The target was 8-oxo-dGTP diphosphatase from Actinomycetes.

Target sequence: MTTSAQPSTVHVVGGLLVEQGRVLLGHRSPGRRWFPDVWDIPGGHVEPGESSRAALEREVLEELGVTVRSAREHDQVRVSGDPAVVIDLWLVTEWVGTPVNLSPEEHDALAWFGVDDLPTGELAHPALDRLLRTVLERAAP

Starting minibinder sequence: SDEEIELMFVLFLIVAKKLEKLVKNGKFDPKLDEMIDEMDELMKESREGKLDEEEFYEKSKEKLHKILRYMLSKGYSFSSFKELLQ

Folding the sequences together gives this model.
Amino acid sequence: MTTSAQPSTVHVVGGLLVEQGRVLLGHRSPGRRWFPDVWDIPGGHVEPGESSRAALEREVLEELGVTVRSAREHDQVRVSGDPAVVIDLWLVTEWVGTPVNLSPEEHDALAWFGVDDLPTGELAHPALDRLLRTVLERAAP
Amino acid sequence: SDEEIELMFVLFLIVAKKLEKLVKNGKFDPKLDEMIDEMDELMKESREGKLDEEEFYEKSKEKLHKILRYMLSKGYSFSSFKELLQ
Repeated sequence: MTTSAQPSTVHVVGGLLVEQGRVLLGHRSPGRRWFPDVWDIPGGHVEPGESSRAALEREVLEELGVTVRSAREHDQVRVSGDPAVVIDLWLVTEWVGTPVNLSPEEHDALAWFGVDDLPTGELAHPALDRLLRTVLERAAP
Repeated sequence: SDEEIELMFVLFLIVAKKLEKLVKNGKFDPKLDEMIDEMDELMKESREGKLDEEEFYEKSKEKLHKILRYMLSKGYSFSSFKELLQ
């Protein structure tokens, strides 16, 4: 009947900056062990005592150098198990500053993509193309 | 659902970044490295169309939990990079 006292949830956030029908992605270098030479989504782990929104703001500031002003959750998924995993994907629609690549060890380039020029063959999987199209659709006025 | 599968790929990209930082910071662990290789092969099979999305979701969930359980058992965490460098 008893459960372990171990921590039971891993929580991650991803953040997509959207502006004028375009989304900002980071490129993983061809030399990466996992998912080499593909466009990636900014994000990271939610730290102990940190809200999902606070984690989004921290990761975006650390990776892109901008301060989030407006953001909303696009979707959340919970993967049950031990540990459980929670994935939050956020849309960031207003920020202060100009995005710059502050994490060159993670990404070798940043670029903006709209629905007409999504890097479909350079995404980790076709499912991500579907995701990005939905994100851009929901961000449209 | 399609949303669960889509976000699973987002999850793997984020986890991959975290694990690469652990390896880069000199925390080599042959058991963890082996589990990463298994996940890498699964991802490759999926990208090549050798698994449908539901097969990928089921298999990747199993491997993800194996990796996460191992990391927790060894005192690794997904906390900030500074917390891992005791």

All structures and effects on binding described here were computed by a structure prediction model, and none was measured in the laboratory.

The first variant, E6→L/L11→W, was predicted to weaken binding greatly relative to the starting design, which remained the reference. In the binder's first helix, E6 had packed against target A127 and L131 and formed a salt bridge with R130. Leucine kept the packing but could not pair with the arginine. W11 retained the leucine's contacts with target V12, V85 and I87 and also reached target V10. The lost charge, the added bulk or both may have been responsible.

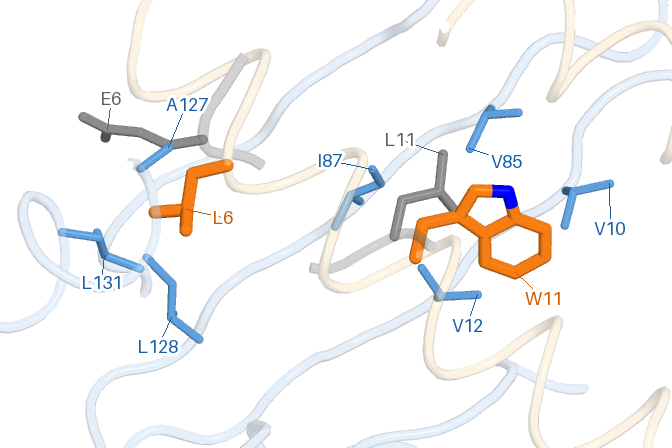
E6→L/L11→W near target V12, V85, I87, A127 and L131, with old side chains in gray, new ones in orange and target residues in blue. In every panel, a dashed line is a polar contact in that particular model; only those that persist from model to model count as bonds in the text.

E3→R/M8→V/L13→Y, also in the first helix, was predicted to weaken binding and was not kept. R3 formed a salt bridge with target D75, but V8 gave up a marginal contact with target V79, and Y13 lost the leucine's packing against target F35 and D40. The new ion pair apparently did not compensate for the losses.

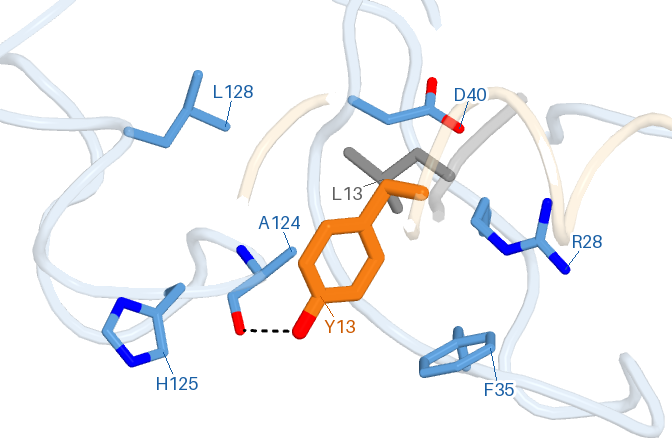
L13→Y, shown with target R28, F35, D40 and H125.

For E6→G/E20→P/E53→Q, the prediction was much weaker binding. All three binder glutamates had paired with target arginines, E6 and E53 with R130, and E20 with R28 and R32. These salt bridges disappeared, as did the hydrogen bond from E20 to the backbone of target W34, and the binder shifted position. Glycine and proline also tend to destabilize helices, which may have compounded the damage. The reference was retained.

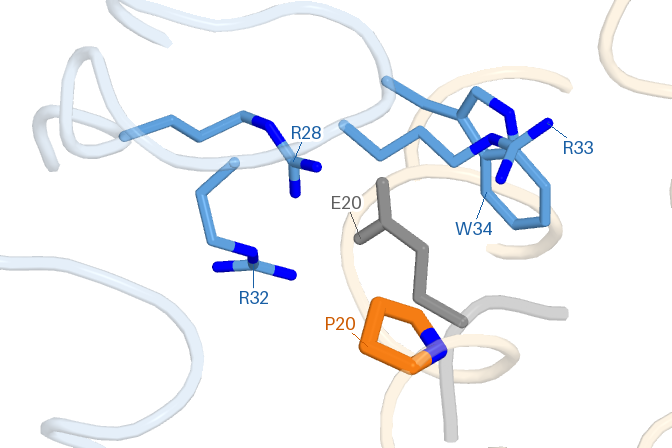
E20→P beside target R28, R32, R33 and W34.

The variant F12→R/K17→R was predicted to weaken binding severely and was discarded. Binder F12 had rested on target F35, while K17 had paired with target E63 and hydrogen-bonded to the backbone of G43. The variant could not be placed reliably on the target, so its contacts offered no explanation.

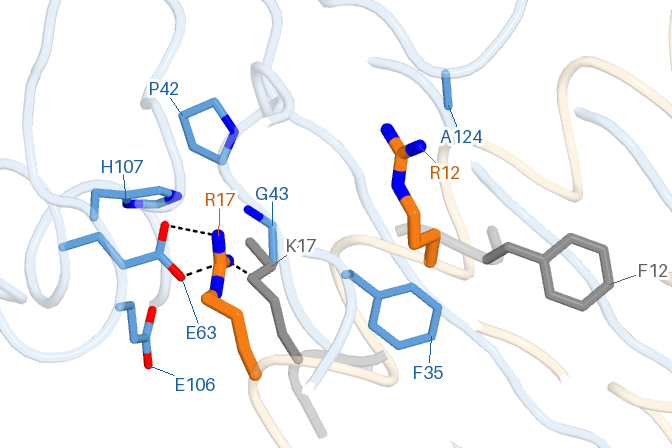
F12→R/K17→R with target F35, G43, E63 and E106.

L72→F/E83→R was predicted to strengthen binding and became the reference. In the third helix, L72 had packed against target P83, whereas the larger phenylalanine reached target P7 and V10. In the fourth helix, E83 had only grazed target P48, and R83 made no persistent contact. The ring's fit to a nonpolar patch was a plausible source of the gain, although the change in charge could have contributed.

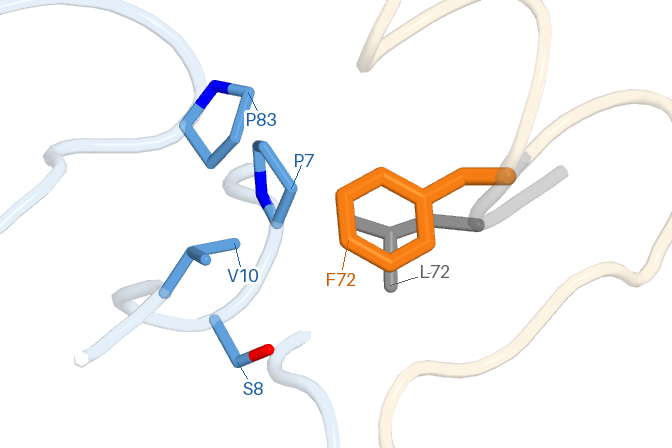
L72→F among target P7, V10 and P83.

Weaker binding was predicted for D37→A/F72→L/R83→K, so F72 and R83 were kept. Leucine at position 72 returned to target P83, leaving P7 and V10, and alanine in the second helix removed the salt bridge from D37 to target R33. K83, like the arginine, made no lasting contact. The result was consistent with a benefit from F72, but the lost salt bridge could also have explained it.

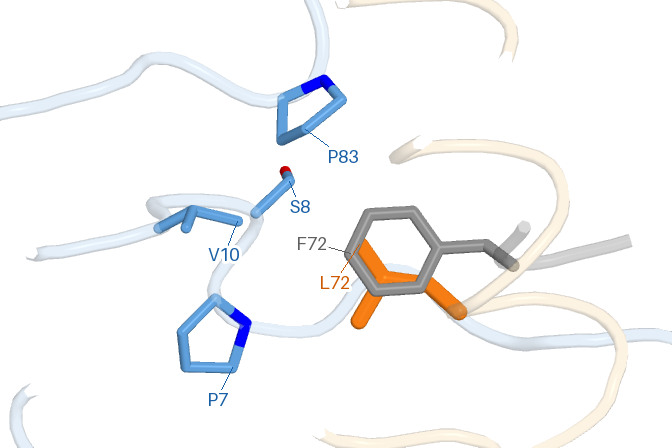
F72→L with target P7, V10 and P83.

The single replacement F56→Y left predicted binding essentially unchanged and was not adopted. Neither ring at this third-helix position touched the target consistently, so the added hydroxyl presumably had little to gain or disturb.

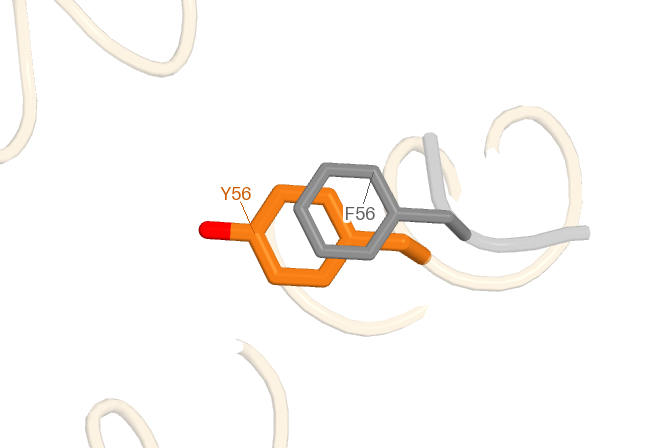
F56→Y, with no target residue close enough to be drawn.

F12→K/L68→M was predicted to weaken binding, and the reference stood. K12 packed against target F35, which the phenylalanine in this reference only brushed. In the third helix, M68 added target V10 to the leucine's contact with P83. Despite this extra packing, binder H65 lost its hydrogen bond to the backbone of target S80, and binder E20 stopped packing on target W34. As in the F12→R variant, a positive charge at position 12 accompanied a decline, though neither variant isolated it.

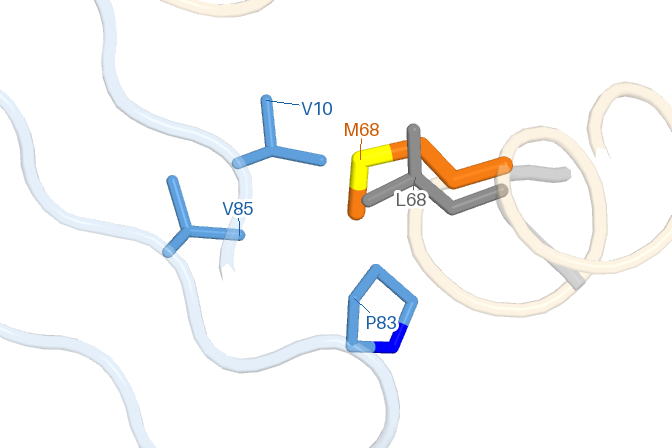
L68→M near target V10, P83 and V85.

On its own, F12→D was predicted to strengthen binding, and it was carried into the new reference. Aspartate, like phenylalanine, made only glancing contact with target F35, so direct contacts did not explain the gain. Elsewhere, binder K21 gained packing on target E106, and binder D33 on target R33 and W34. Given the lysine and arginine variants, a preference for negative charge at this position was possible but unproven.

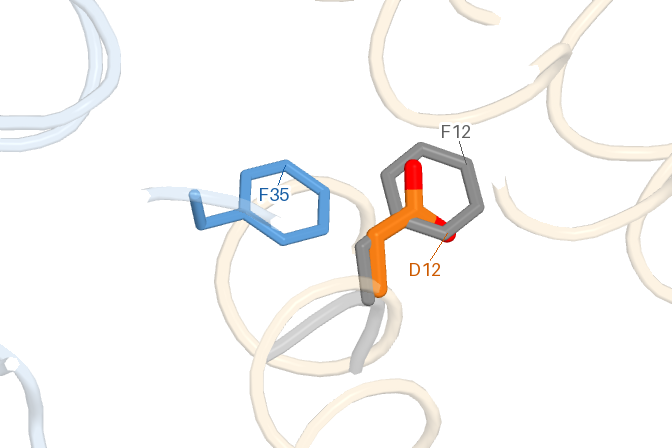
F12→D next to target F35.

With D40→A/L68→M, no appreciable change in binding was predicted, and neither replacement was kept. In the binder's second helix, D40 had packed against target W34 and F35, while alanine reached only F35. M68 extended the contact with target P83 to V10 and V85. The effects may have cancelled or both been small. Either way, methionine seemed tolerable, pointing tentatively to K12 as the earlier liability.

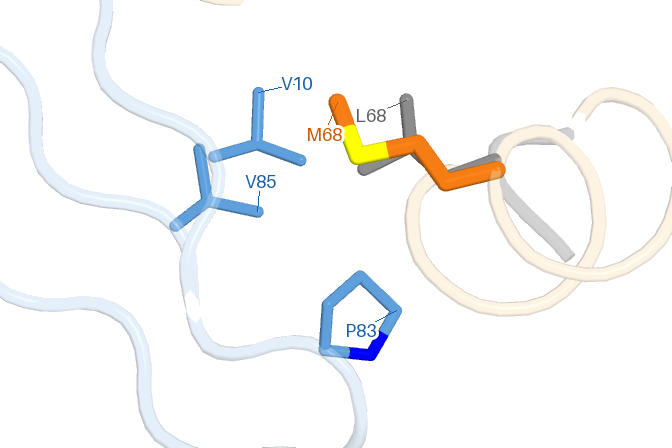
L68→M with target V10, P83 and V85.

E4→L was predicted to weaken binding sharply and was rejected. Both side chains packed against target V77 near the start of the first helix, so the local contacts did not account for the result. Further away, binder L7 lost target I87, and binder M43 lost target A124 and H125. The glutamate may have helped to seat the helix, perhaps through attraction to nearby target R78, although no salt bridge was seen.

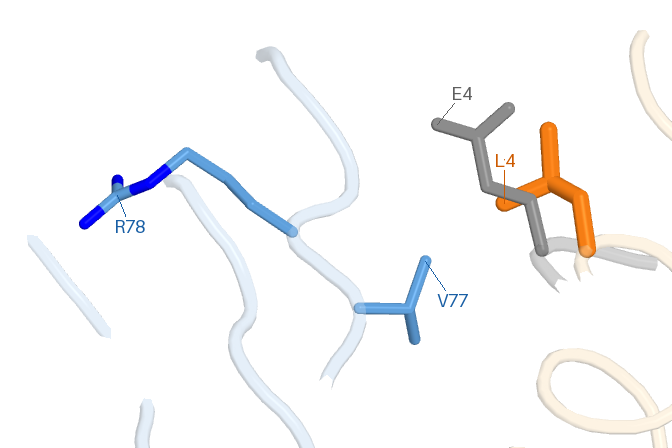
E4→L beside target V77 and R78.

The replacement E6→A was predicted to weaken binding, leaving the reference in place. Alanine still packed on target A127 and L131 but lost the salt bridge to R130, and neighboring binder L7 lost target Q76 and I87. Here position 6 was changed alone. Since the leucine and glycine variants had also lost this salt bridge and fared poorly, the carboxylate probably mattered.

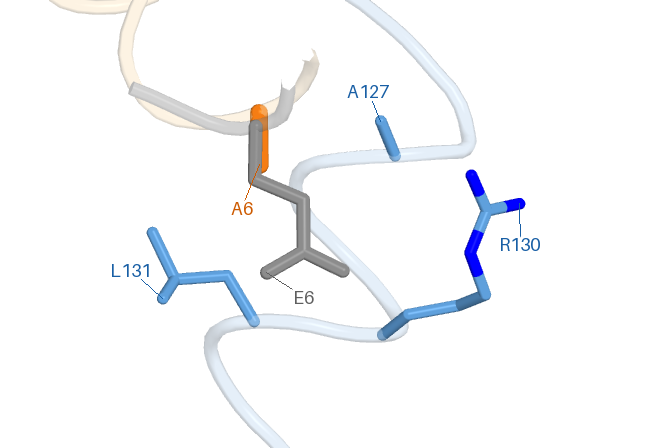
E6→A with target A127, R130 and L131.

A large loss of binding was predicted for S46→L/K82→R, which was set aside. In the second helix, S46 had hydrogen-bonded to target H125, against which leucine could only pack. In the fourth helix, R82 kept the lysine's salt bridge to target E62 and added one to E47, but it also came close to the like-charged target R58. Either the missing hydrogen bond or this repulsion could have outweighed the new pairing.

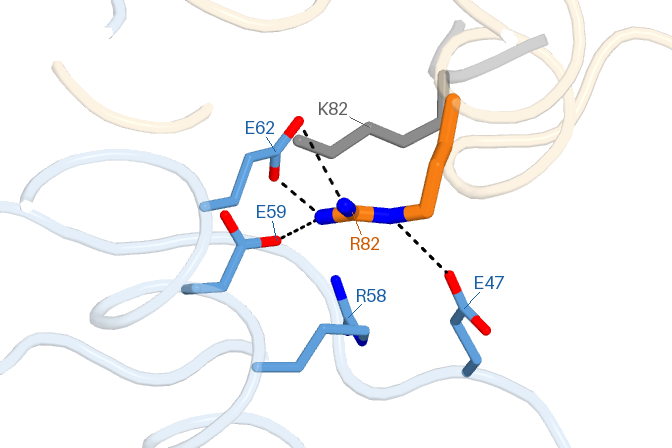
K82→R among target E47, R58, E59 and E62.

L19→M/H65→F was predicted to weaken binding and was not retained. M19, in the first helix, reached target W34, where the leucine had made no stable contact. In the third helix, H65 had hydrogen-bonded to the backbone of target S80 and P83, whereas phenylalanine only packed against target V79, P83 and V85. This loop's backbone appeared to favor a polar partner, although the two replacements were not separated.

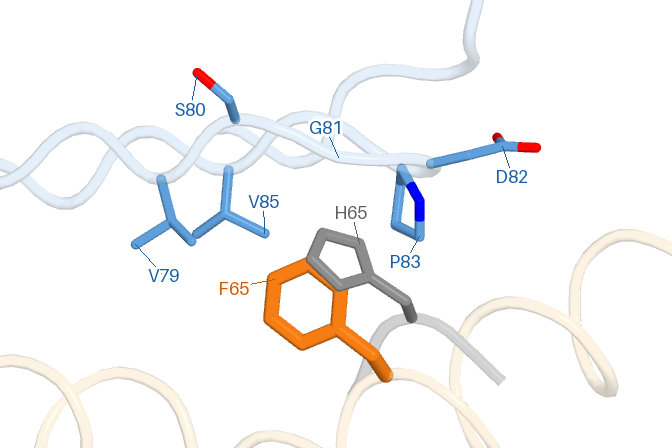
H65→F alongside target V79, S80, P83 and V85.

Binding was predicted to strengthen with E3→V/F9→A/D40→I, and all three replacements entered the reference. V3 still packed on target D75, without the glutamate's like-charge repulsion. A9 kept contact with target H125 and L128 but released A127. Binder I40 presented a nonpolar side chain to target W34 and F35 in place of a carboxylate, and binder K17 gained a salt bridge to target D40. Reduced repulsion, a smaller side chain at position 9 and better packing on the aromatic rings were all possible contributors.

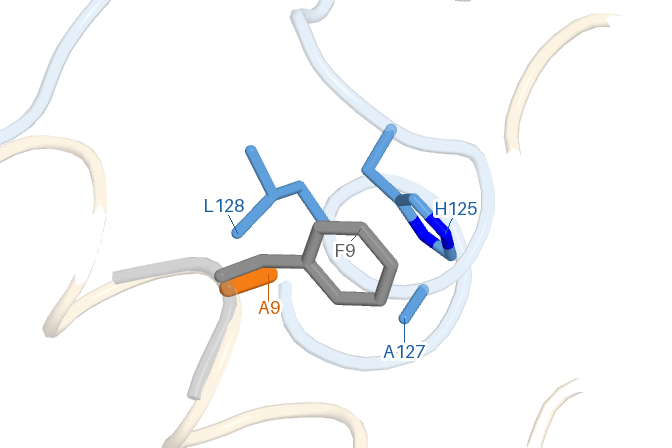
F9→A with target H125, A127 and L128.

I5→N/M39→V/S46→L was predicted to weaken binding substantially and was dropped. N5 in the first helix and V39 in the second were only marginally in contact with the target. L46 packed on target H125 and P126 but again lacked the serine's hydrogen bond, while binder K17 lost its salt bridge to target D40. The recurrence of S46→L in a poor variant suggested that the small polar side chain was valuable, without isolating its effect.

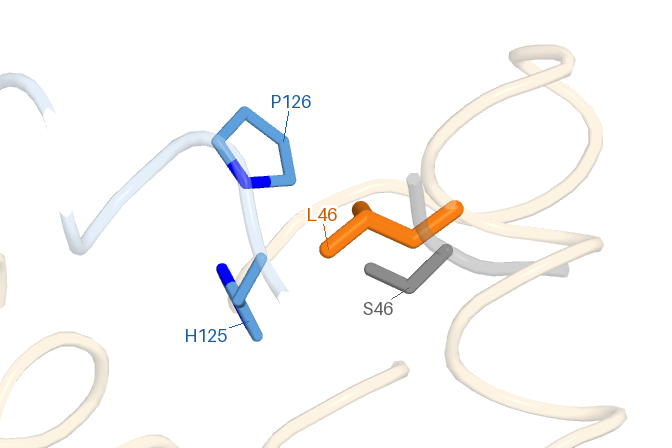
S46→L beside target H125 and P126.

For I5→N/L7→A/L13→N, much weaker binding was predicted, and the reference was unchanged. Binder L7 had spanned target D75, Q76, V77, I87 and L89, but alanine reached only V77 and I87. N13 kept contact with target D40 and lost F35, while position 5 stayed peripheral. Binder K17 and K18 also lost their salt bridges to target D40 and E63, respectively. Removing so much nonpolar surface probably loosened the first helix against the target.

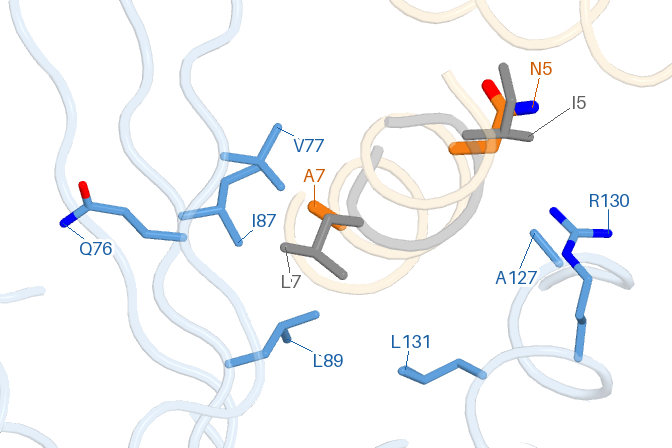
I5→N/L7→A near target V77, I87, L89, A127 and R130.

The best design overall therefore carried E3→V/F9→A/F12→D/D40→I/L72→F/E83→R. It had a confidently modelled interface and was predicted to bind much more strongly than the starting design.

Final sequence: SDVEIELMAVLDLIVAKKLEKLVKNGKFDPKLDEMIDEMIELMKESREGKLDEEEFYEKSKEKLHKILRYMFSKGYSFSSFKRLLQ

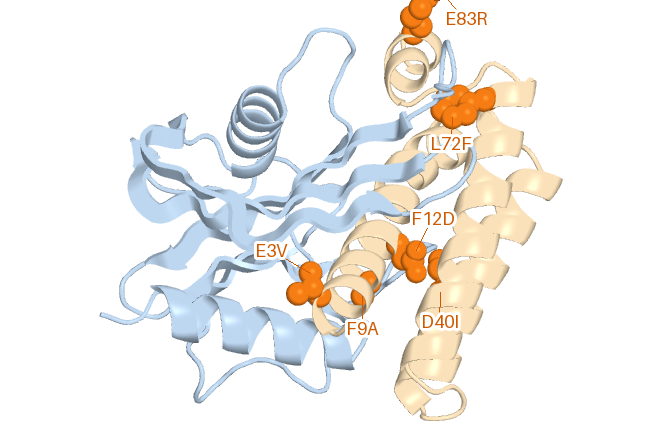
The final complex, with the target in pale blue, the binder in pale orange and side chains that differ from the start as orange spheres.

Taken together, the predictions favored a first helix with a nonpolar face and charged flanks. On that face, binder L7 and L11 covered the target strands around V12, V77, V85 and I87, and L13 met target F35. Among the charged residues, binder E6 paired with target R130, E20 with R28 and R32, and K17 and K18 with an acidic patch that included E63. Single replacements gave the clearest support, favoring glutamate at positions 4 and 6 and aspartate over phenylalanine at position 12.

On less direct evidence, the predictions favored nonpolar binder residues at position 40, against target W34 and F35, and at position 72, where phenylalanine met target V10. Alanine sufficed at position 9. Polar side chains appeared preferable at S46, for target H125, and at H65, for the backbone of the target's S80–P83 loop.

The changes to avoid, by the same predictions, were those that removed the acidic partners of target arginines, shrank L7, replaced L13 with a more polar residue, placed a positive charge at position 12, or traded hydrogen bonds for nonpolar bulk. Most were tested only in combination, so their individual costs remained uncertain.